# Nanobody substitutions at a sheet-and-loop site on interleukin-1

This site on interleukin-1 from the squirrel family (Sciuridae) posed a mixed chemical problem. Aromatic and aliphatic side chains lay exposed on its strands, with a serine-rich strand and loop on one side and an arginine-bearing helix on the other. A binder had to cover the greasy surface while leaving nearby polar groups with water or hydrogen-bond partners. All structures and binding outcomes here were estimated by computation, and none was measured.

Target sequence: MCSLPMAKYYIIKDADQKALYTRDGQLLVGDPDTADCSAEKICVLPNRDLDRAKVPILLGLQGGSRCLACVQTEEGPSLQLEDVNIEDLYKGGERATRFTFFQSSLGSAFRLEAAACPGWFLCGPEEPQQPVRLAKESEPSARTEFYFEQSR

Starting nanobody (VHH): EVQLVESGGGVVQPGRSLRLSCAASGFLILLQIMHWVRQAPGKGLEWIGNILNDESIDYNPSLKSLVTISRDDSTNTLYLQMNSLRAEDTAIYYCARSNGLYDPLDYWGKGTLVTVSS

Predicted starting complex, target first:
């Protein structure tokens, strides 16, 4: 299993059917049926250097040229978008940890735990047009359930 | 709604091959860890193997030379190829899903019966 898998593209939606999309360098959620919210086609690749039992994945935007990252800051874990080619991370070993999410499922939904920030999950915003963020597992009413739809 | 539907079972002669299919709906199998499990008459469940989201495959060592697991992401279908079938391979064959590699299997199909007899 040494060949590079072909990139797969997905539309990612929250429990309210709002899709992830990019505007002005930020990752947002919005109604994909409106003219202002073109759903992002998100590239998903595994991180083959982390414990495969935890289903480690990388999430790329803009054809995989920009990736989601979790960075520890003085104010706590922060979700950031970094200019990096996802295919370089696919083979990048432990340097890719800040770009990695552990995927878990709940019914048809997925939760995405940041590998670099254990206990913190990808989370939709409380208000429309606010950026996607990270939330602690214990945060009440956090929007941490997402649905992947195959694009193409 | 998560649903798994196995097919391809039936009566086959010893020494022949058979390919089972598992059609999944309500989730994408390429994002999940998928398993094959069987239950022979009067016996417990026997794990056959899995395929992970990264396409790596693990097999029950006692069955490894006899089976091949694969999937077709475009049709969201999991496959089990079985070769050199023997009477002891008679069983109900199930596909199932787990969240993590060592987690319980949370969704199961209804199974497909394979009978190996002359």
């Amino acid at each position: 299993m040494c060949s590079l898998p072909m990139a797969k593209y997905y539309i990612i939606k929250d429990a309210d059917q709002k899709a992830l999309y990019t505007r002005d360098g930020q990752l947002l959620v919005g109604d994909p049926d409106t003219a202002d919210c073109s759903a992002e086609k998100i590239c998903v690749l595994p991180n083959r250097d982390l414990d495969r039992a935890k289903v480690p994945i990388l999430l790329g935007l803009q054809g995989g040229s920009r990736c989601l990252a979790c960075v520890q800051t003085e104010e706590g874990p922060s979700l950031q978008l970094e200019d990096v080619n996802i295919e370089d991370l696919y083979k990048g070993g432990e340097r890719a940890t800040r770009f990695t999410f552990f995927q878990s499922s709940l019914g048809s939904a997925f939760r995405l735990e940041a590998a670099a920030c254990p206990g913190w999950f990808l989370c939709g915003p409380e208000e429309p047009q606010q950026p996607v963020r990270l939330a602690k597992e214990s945060e009440p009413s956090a929007r941490t359930e997402f649905y992947f739809e195959q694009s193409r | 709604e998560v649903q798994l539907v196995e097919s391809g079972g039936g009566v086959v002669q010893p020494g022949r091959s058979l390919r089972l299919s598992c059609a999944a709906s309500g989730f994408l199998i390429l994002l999940q860890i998928m398993h094959w499990v069987r239950q022979a008459p009067g016996k417990g469940l026997e794990w056959i193997g899995n395929i992970l989201n990264d396409e790596s495959i693990d097999y029950n060592p006692s069955l490894k030379s006899l089976v091949t697991i694969s999937r077709d992401d475009s049709t969201n279908t999991l496959y089990l190829q079985m070769n050199s079938l023997r009477a002891e391979d008679t069983a109900i064959y199930y596909c199932a899903r787990s969240n993590g590699l060592y987690d319980p299997l949370d969704y199961w199909g209804k199974g497909t019966l394979v009978t190996v007899s002359s």

Residues are numbered sequentially along each chain, not by an antibody scheme. In the starting model, the binder's CDR1 lay over target Y10, F110 and F148, and its CDR2 faced target P46, R48, R52 and V55. CDR3 reached both target A53 and the stretch from S104 to G107. Each design was made from the best so far, called the current lead, and compared with it. The starting nanobody was the first lead.

## CDR3 and the serine-rich strand

Design 1 was D106S. Once this substitution was made, the binder was predicted to grip the target far more loosely than the current lead. Binder D106 had no steady contact with the target, and the variant could not be placed reliably, so the contacts did not explain the loss. An aspartate at the base of CDR3 often pairs with an arginine across the loop, here perhaps binder R97, so a role in holding the loop's shape was plausible.

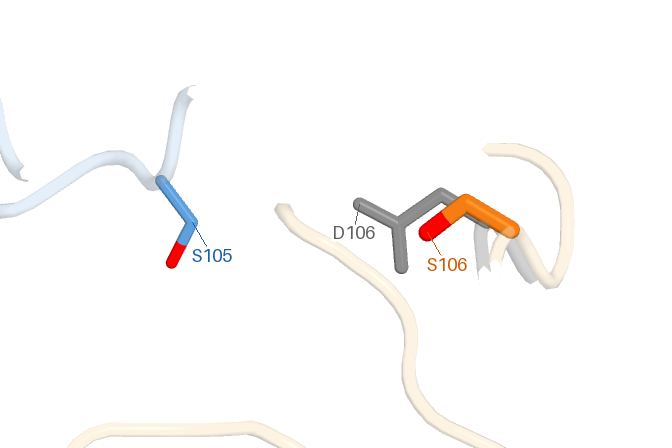
D106S near target S105, with the old side chain in gray, the new one in orange and the target in blue. The close-ups each come from a single predicted structure, whose polar contacts are dashed; the description keeps to bonds found in a majority of the models.

Design 2 was logged as N99H. Predicted affinity for the target worsened sharply. Binder N99 had rested against target S104 and S105, hydrogen-bonding to both the backbone and the side chain of S105. The variant gave no dependable binding geometry. Histidine can also form hydrogen bonds, but its bulkier ring probably could not stand in for a small amide so close to the strand.

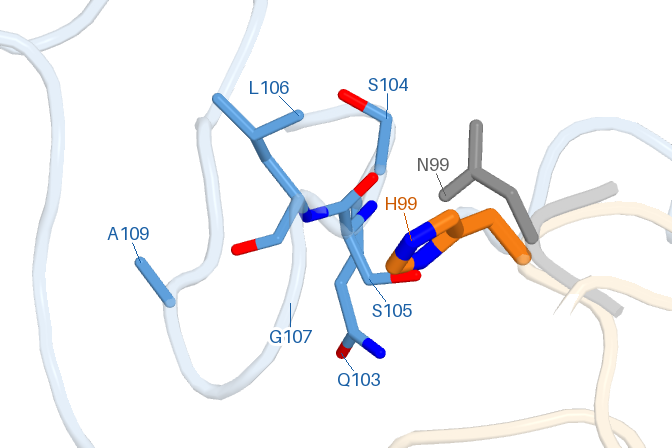
N99H, laid onto the earlier design's pose, beside target Q103, S104, S105 and G107.

## CDR2 and CDR1 over the nonpolar surface

With D54F in place, design 3 appeared in the prediction to fall far short of the current lead. Binder D54, in CDR2, had leaned on target P46 and used its backbone to hydrogen-bond to target R48. No trustworthy complex emerged for the variant. A small acid may have suited this partly exposed spot near an arginine better than a large, uncharged ring.

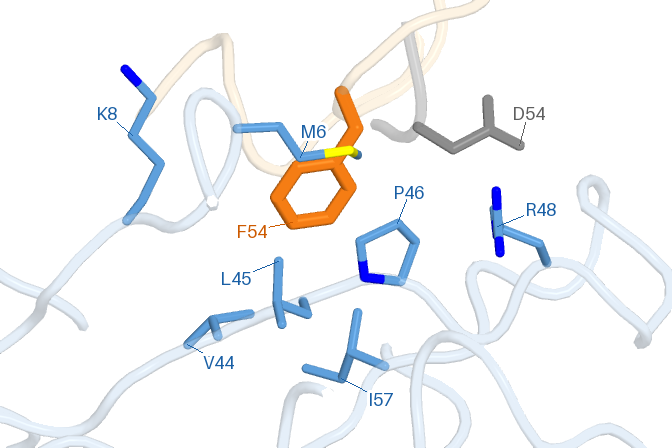
D54F among target residues including V44, L45, P46 and R48.

With L31T, design 4 was predicted to hold the target much less firmly. Binder L31, in CDR1, had nestled among target Y10, F110 and F148, with its backbone hydrogen-bonded to target Q103. The variant's placement was uncertain. Threonine is shorter and carries a hydroxyl, so it likely covered these aromatic rings poorly.

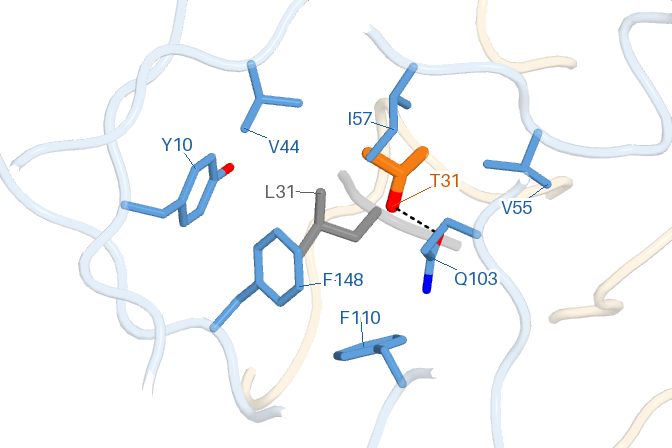
L31T facing target Y10, Q103, F110, F148 and their neighbours.

Design 5 combined L31D/D54W, and the computed consequence was far weaker binding. The model gave no clear picture of what replaced the aromatic contacts of binder L31, or those of D54 with target P46 and R48. Burying a carboxylate among aromatic rings is costly, and tryptophan is bulkier still than the phenylalanine tried at position 54. Either could have caused the loss.

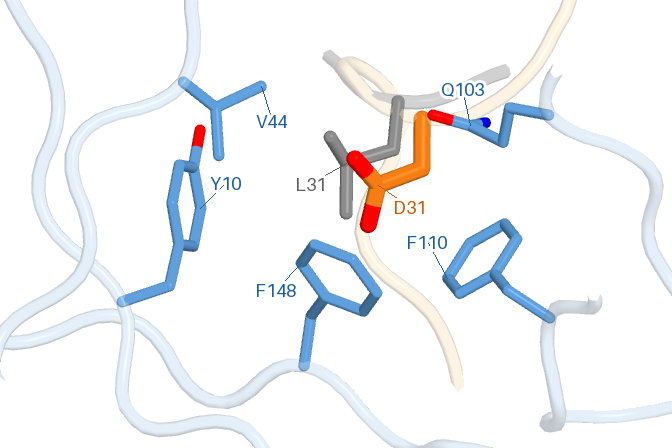
L31D from L31D/D54W, laid onto the earlier design's pose, near target Y10, F110 and F148.

## The CDR3 and CDR2 flanks

Once N99H/Y107S was made in design 6, the binder was expected to grip far more loosely than the current lead. The pair replaced the amide that bonded to target S105 and the ring that lay against target G107, and no reliable pose resulted. N99H alone had already produced a large predicted loss, so this design said little about binder Y107.

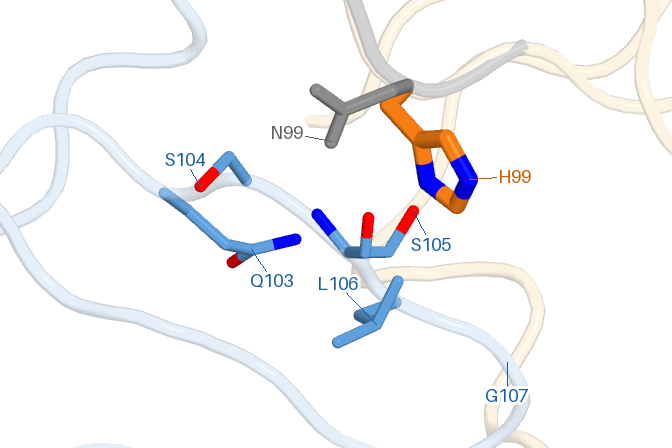
N99H from N99H/Y107S, laid onto the earlier design's pose, along target Q103 to G107.

Design 7 was logged as D54N/D106T. Modelled affinity dropped steeply. Each substitution removed a negative charge from the binder, one beside target P46 and R48 and the other at the base of CDR3, and the binding mode became uncertain. Threonine at 106 resembled the serine of design 1 and might have accounted for the loss alone. Whether position 54 needed its charge remained open.

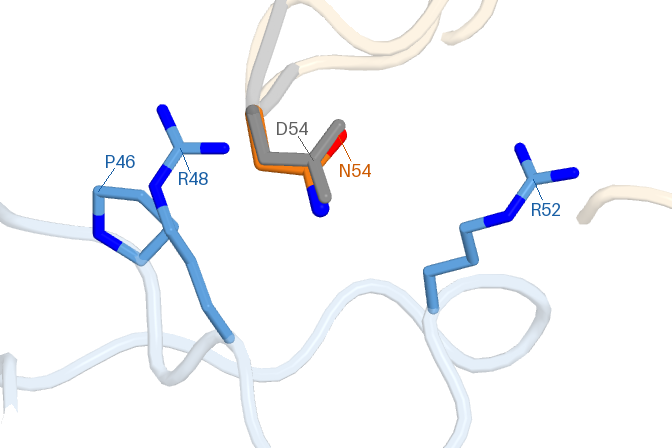
D54N from D54N/D106T, laid onto the earlier design's pose, near target P46, R48 and R52.

## CDR1 and the aromatic patch

With L30F/Q32L in place, design 8 was predicted to outbind the current lead. Binder L30 had touched only target Y10, whereas F30 spread across K8, Y10 and V44. Binder Q32 had hydrogen-bonded to target S105, while L32 lay against F110. Elsewhere, binder N53 gained a hydrogen bond to the backbone of target P56, binder R97 gained one to target S105, and framework D73 met target K8. Binder L31 lost its contact with target Y10.

Broader nonpolar coverage was a reasonable explanation, with R97 supplying a polar partner for the serine, but neither substitution could be credited alone. Both were carried forward in the new lead.

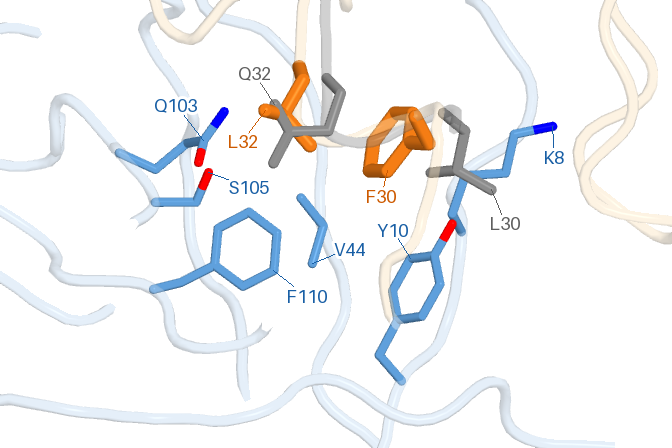
L30F/Q32L against target K8, Y10, V44, S105 and F110.

With L31I, design 9 held the target about as firmly in the model. Binder I31 kept the backbone hydrogen bond to target Q103 and the contact with F148, but no longer reached F110. Binder F30 also left target K8, and binder R97 lost its bond to target S105. Set beside the earlier L31T, this suggested that position 31 needed a sizeable nonpolar side chain, with some latitude in shape. The current lead kept leucine.

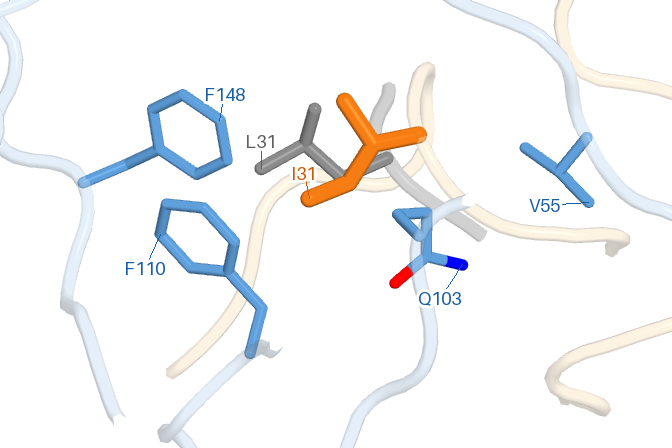
L31I beside target V55, Q103, F110 and F148.

## CDR2 and the helix

Design 10 carried L52F, and its predicted consequence was improved binding. Binder L52 had contacted target R52 alone, while F52 covered A53 as well. Binder I33 also gained contact with target A53, and binder D54 with target R48. A flat ring can lie along an arginine side chain, which may have seated CDR2 more snugly on the helix. L30F/Q32L/L52F became the current lead.

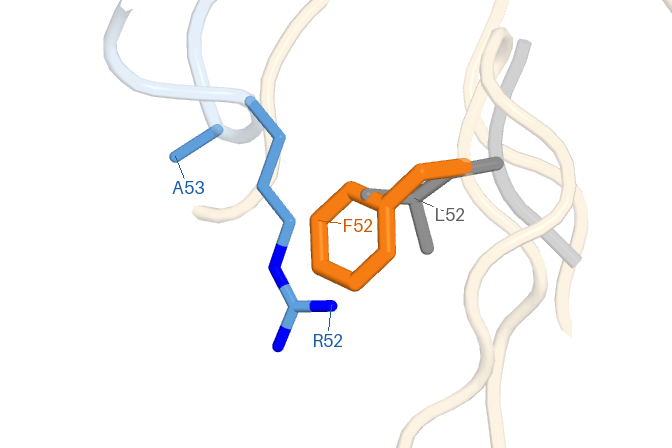
Binder L52F next to target R52 and A53.

## Between the aromatic patch and the helix

Once L28P was made in design 11, the binder was predicted to grip more tightly than the current lead. Binder P28 retained leucine's contacts with target Y10 and F148 and added F110. Binder F30 now reached target L45 and binder L31 reached target I57, although binder D54 lost both its contact and its backbone hydrogen bond with target R48. Proline is compact and restricts the backbone, so it may have settled CDR1 closer against the sheet. The substitution was carried forward.

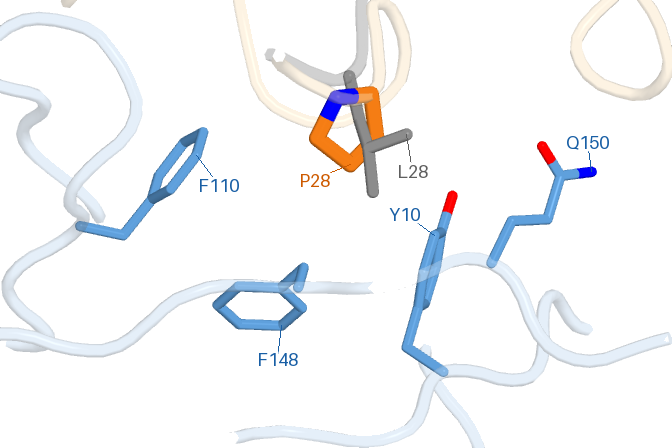
L28P over target Y10, F110, F148 and Q150.

Design 12 was logged as L101R. Predicted affinity was roughly maintained. In CDR3, both leucine and arginine touched target A53 and made the same backbone-to-backbone hydrogen bond with it. An interaction carried by the main chain would explain why such different side chains performed alike. The current lead retained L101.

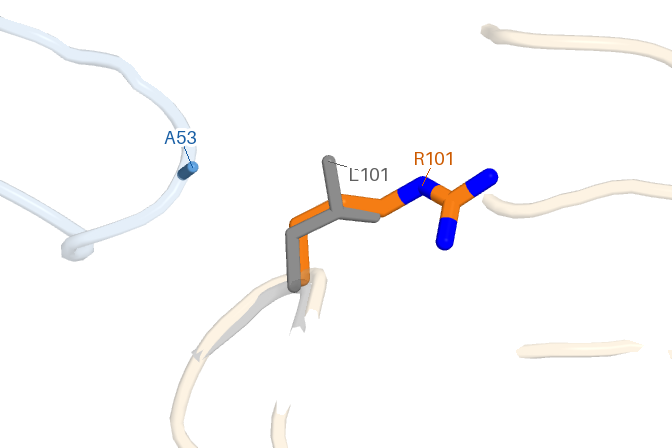
L101R beside target A53.

With I33Y/F52E in place, design 13 was computed to underperform the current lead by a wide margin. Binder I33 had fitted against target A53 and V55, and binder F52 against target R52 and A53. The variant had no credible docked arrangement. Tyrosine may have crowded these small target residues, and glutamate gave up the ring's surface despite offering a charge opposite to the arginine's. The two effects were not separated.

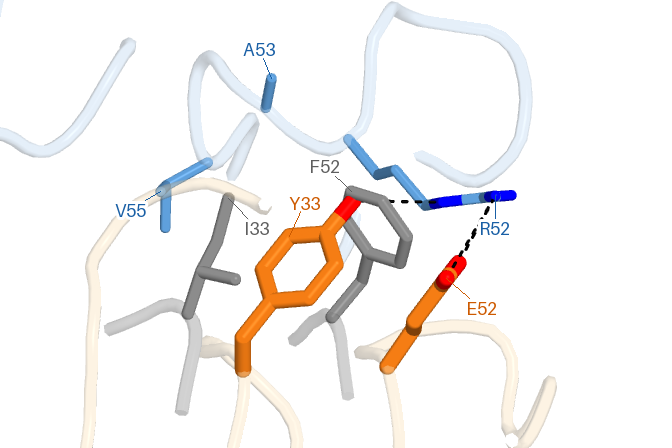
I33Y/F52E facing target R52, A53 and V55.

With P28Y, design 14 was predicted to hold the target less firmly. Binder Y28 still touched target Y10 and F148, and extended to E149 and Q150, hydrogen-bonding to the backbone of Q150. However, neither it nor binder F27 now touched target F110. Binder L31 also left target I57, and binder N99 lost a backbone hydrogen bond to target Q103. The larger ring seemed to gain contacts at the rim at the expense of the central fit, and P28 stayed.

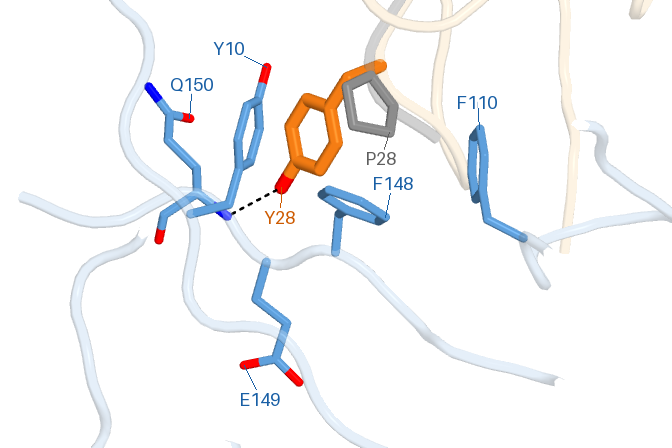
P28Y near target Y10, F110, F148, E149 and Q150.

## The helix and its neighbouring loops

Design 15 paired F52L/I57T, with weaker binding as the predicted consequence. Binder L52 still met target R52, but both it and binder I33 lost target A53, which binder Y102 now touched. Binder I57 had only grazed target R52, and T57 made no lasting contact. Because this largely undid the contact changes of design 10, loss of the ring was the likelier cause, though I57T could have contributed. Neither was kept.

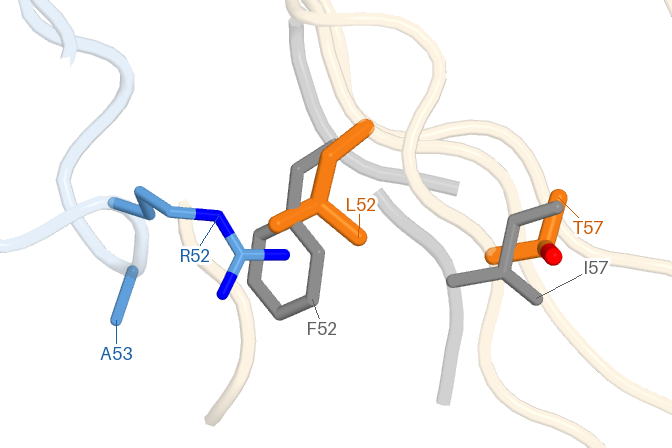
Binder F52L/I57T near target R52 and A53.

Once N53E was made in design 16, the modelled grip was far looser than that of the current lead. Binder N53 had touched target V55 and hydrogen-bonded to the backbone of P56. E53 kept V55 and reached target P46 but lost that bond, while binder F30 lost target L45 and P46. A proline backbone offers only a carbonyl acceptor, to which asparagine can donate and a charged glutamate cannot. The longer side chain may also have displaced F30.

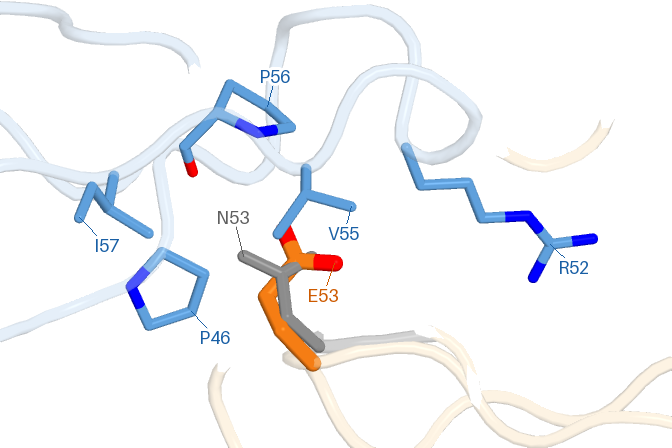
N53E among target P46, R52, V55, P56 and I57.

Design 17 was logged as F52Q/D106N. Predicted affinity worsened greatly. Binder Q52 only brushed target R52, and the salt bridge from binder D58 to that arginine disappeared. Binder I33 lost target A53, and binder F30 lost target L45. Binder D106 had been marginally in contact with target S105, while N106 had no steady partner.

New hydrogen bonds from binder N99 to target S105 and from binder Y107 to the backbone of target G107 did not compensate, nor did binder Y102 meeting target A53. Both substituted positions had been sensitive on their own, so the loss could not be assigned to either.

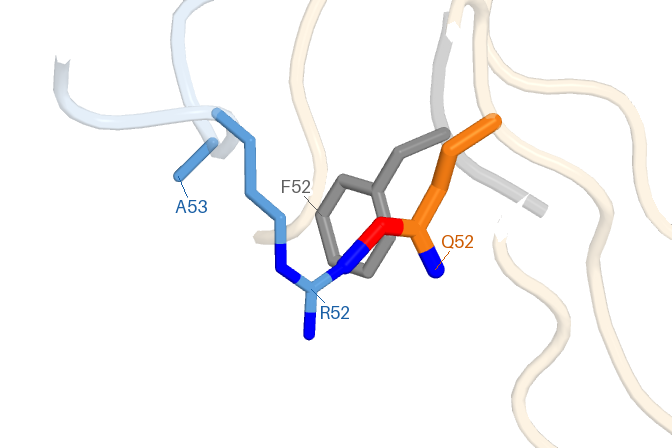
F52Q from F52Q/D106N beside target R52 and A53.

With I33D in place, design 18 was predicted to fall well below the current lead. Binder I33 had covered target A53 and V55, and the variant could not be positioned with confidence. Those side chains offer a carboxylate nothing in exchange for the water it would shed. A preference for a medium-sized aliphatic residue would fit both this result and design 13.

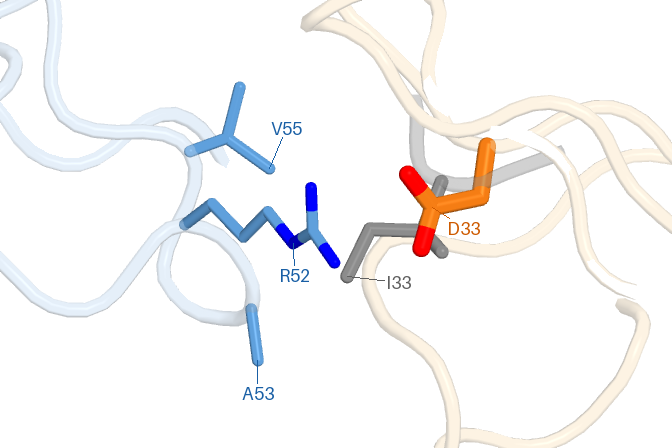
I33D facing target R52, A53 and V55.

## The whole interface

The best design overall was design 11, which carried L28P/L30F/Q32L/L52F. It was predicted to bind far better than the starting nanobody, and its interface was modelled with confidence.

Final sequence: EVQLVESGGGVVQPGRSLRLSCAASGFPIFLLIMHWVRQAPGKGLEWIGNIFNDESIDYNPSLKSLVTISRDDSTNTLYLQMNSLRAEDTAIYYCARSNGLYDPLDYWGKGTLVTVSS

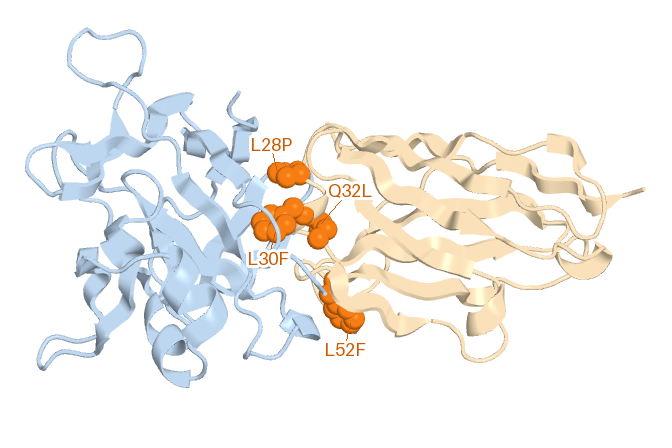
The final complex, with the target in pale blue, the binder in pale orange and the L28P/L30F/Q32L/L52F side chains as orange spheres.

The predictions favored a nonpolar CDR1 over target Y10, F110 and F148. That meant compact proline at binder position 28, leucine or isoleucine at 31, and F30 with L32, which were tested only as a pair. Around the helix, they favored aliphatic I33 and an aromatic ring at 52 on the binder, with N53 donating a hydrogen bond to the target backbone.

Polar contacts framed this core. Binder S56 and D58 engaged target R52, framework D73 formed a salt bridge with target K8, and binder R97 and N99 bonded to the serine-rich stretch. Of these, only N99 was varied, and the small amide was preferred. The predictions also favored keeping the aspartates at binder positions 54 and 106, even though the latter hardly met the target, while position 101 accepted leucine or arginine.

They argued against short polar or acidic side chains at binder positions 31 and 33, glutamate at 53, and aromatic rings at 28, 54 and 99. Polar replacements at 52 also fared poorly, though only paired substitutions tested them. New contacts at the rim did not improve predicted binding when the nonpolar centre lost its fit.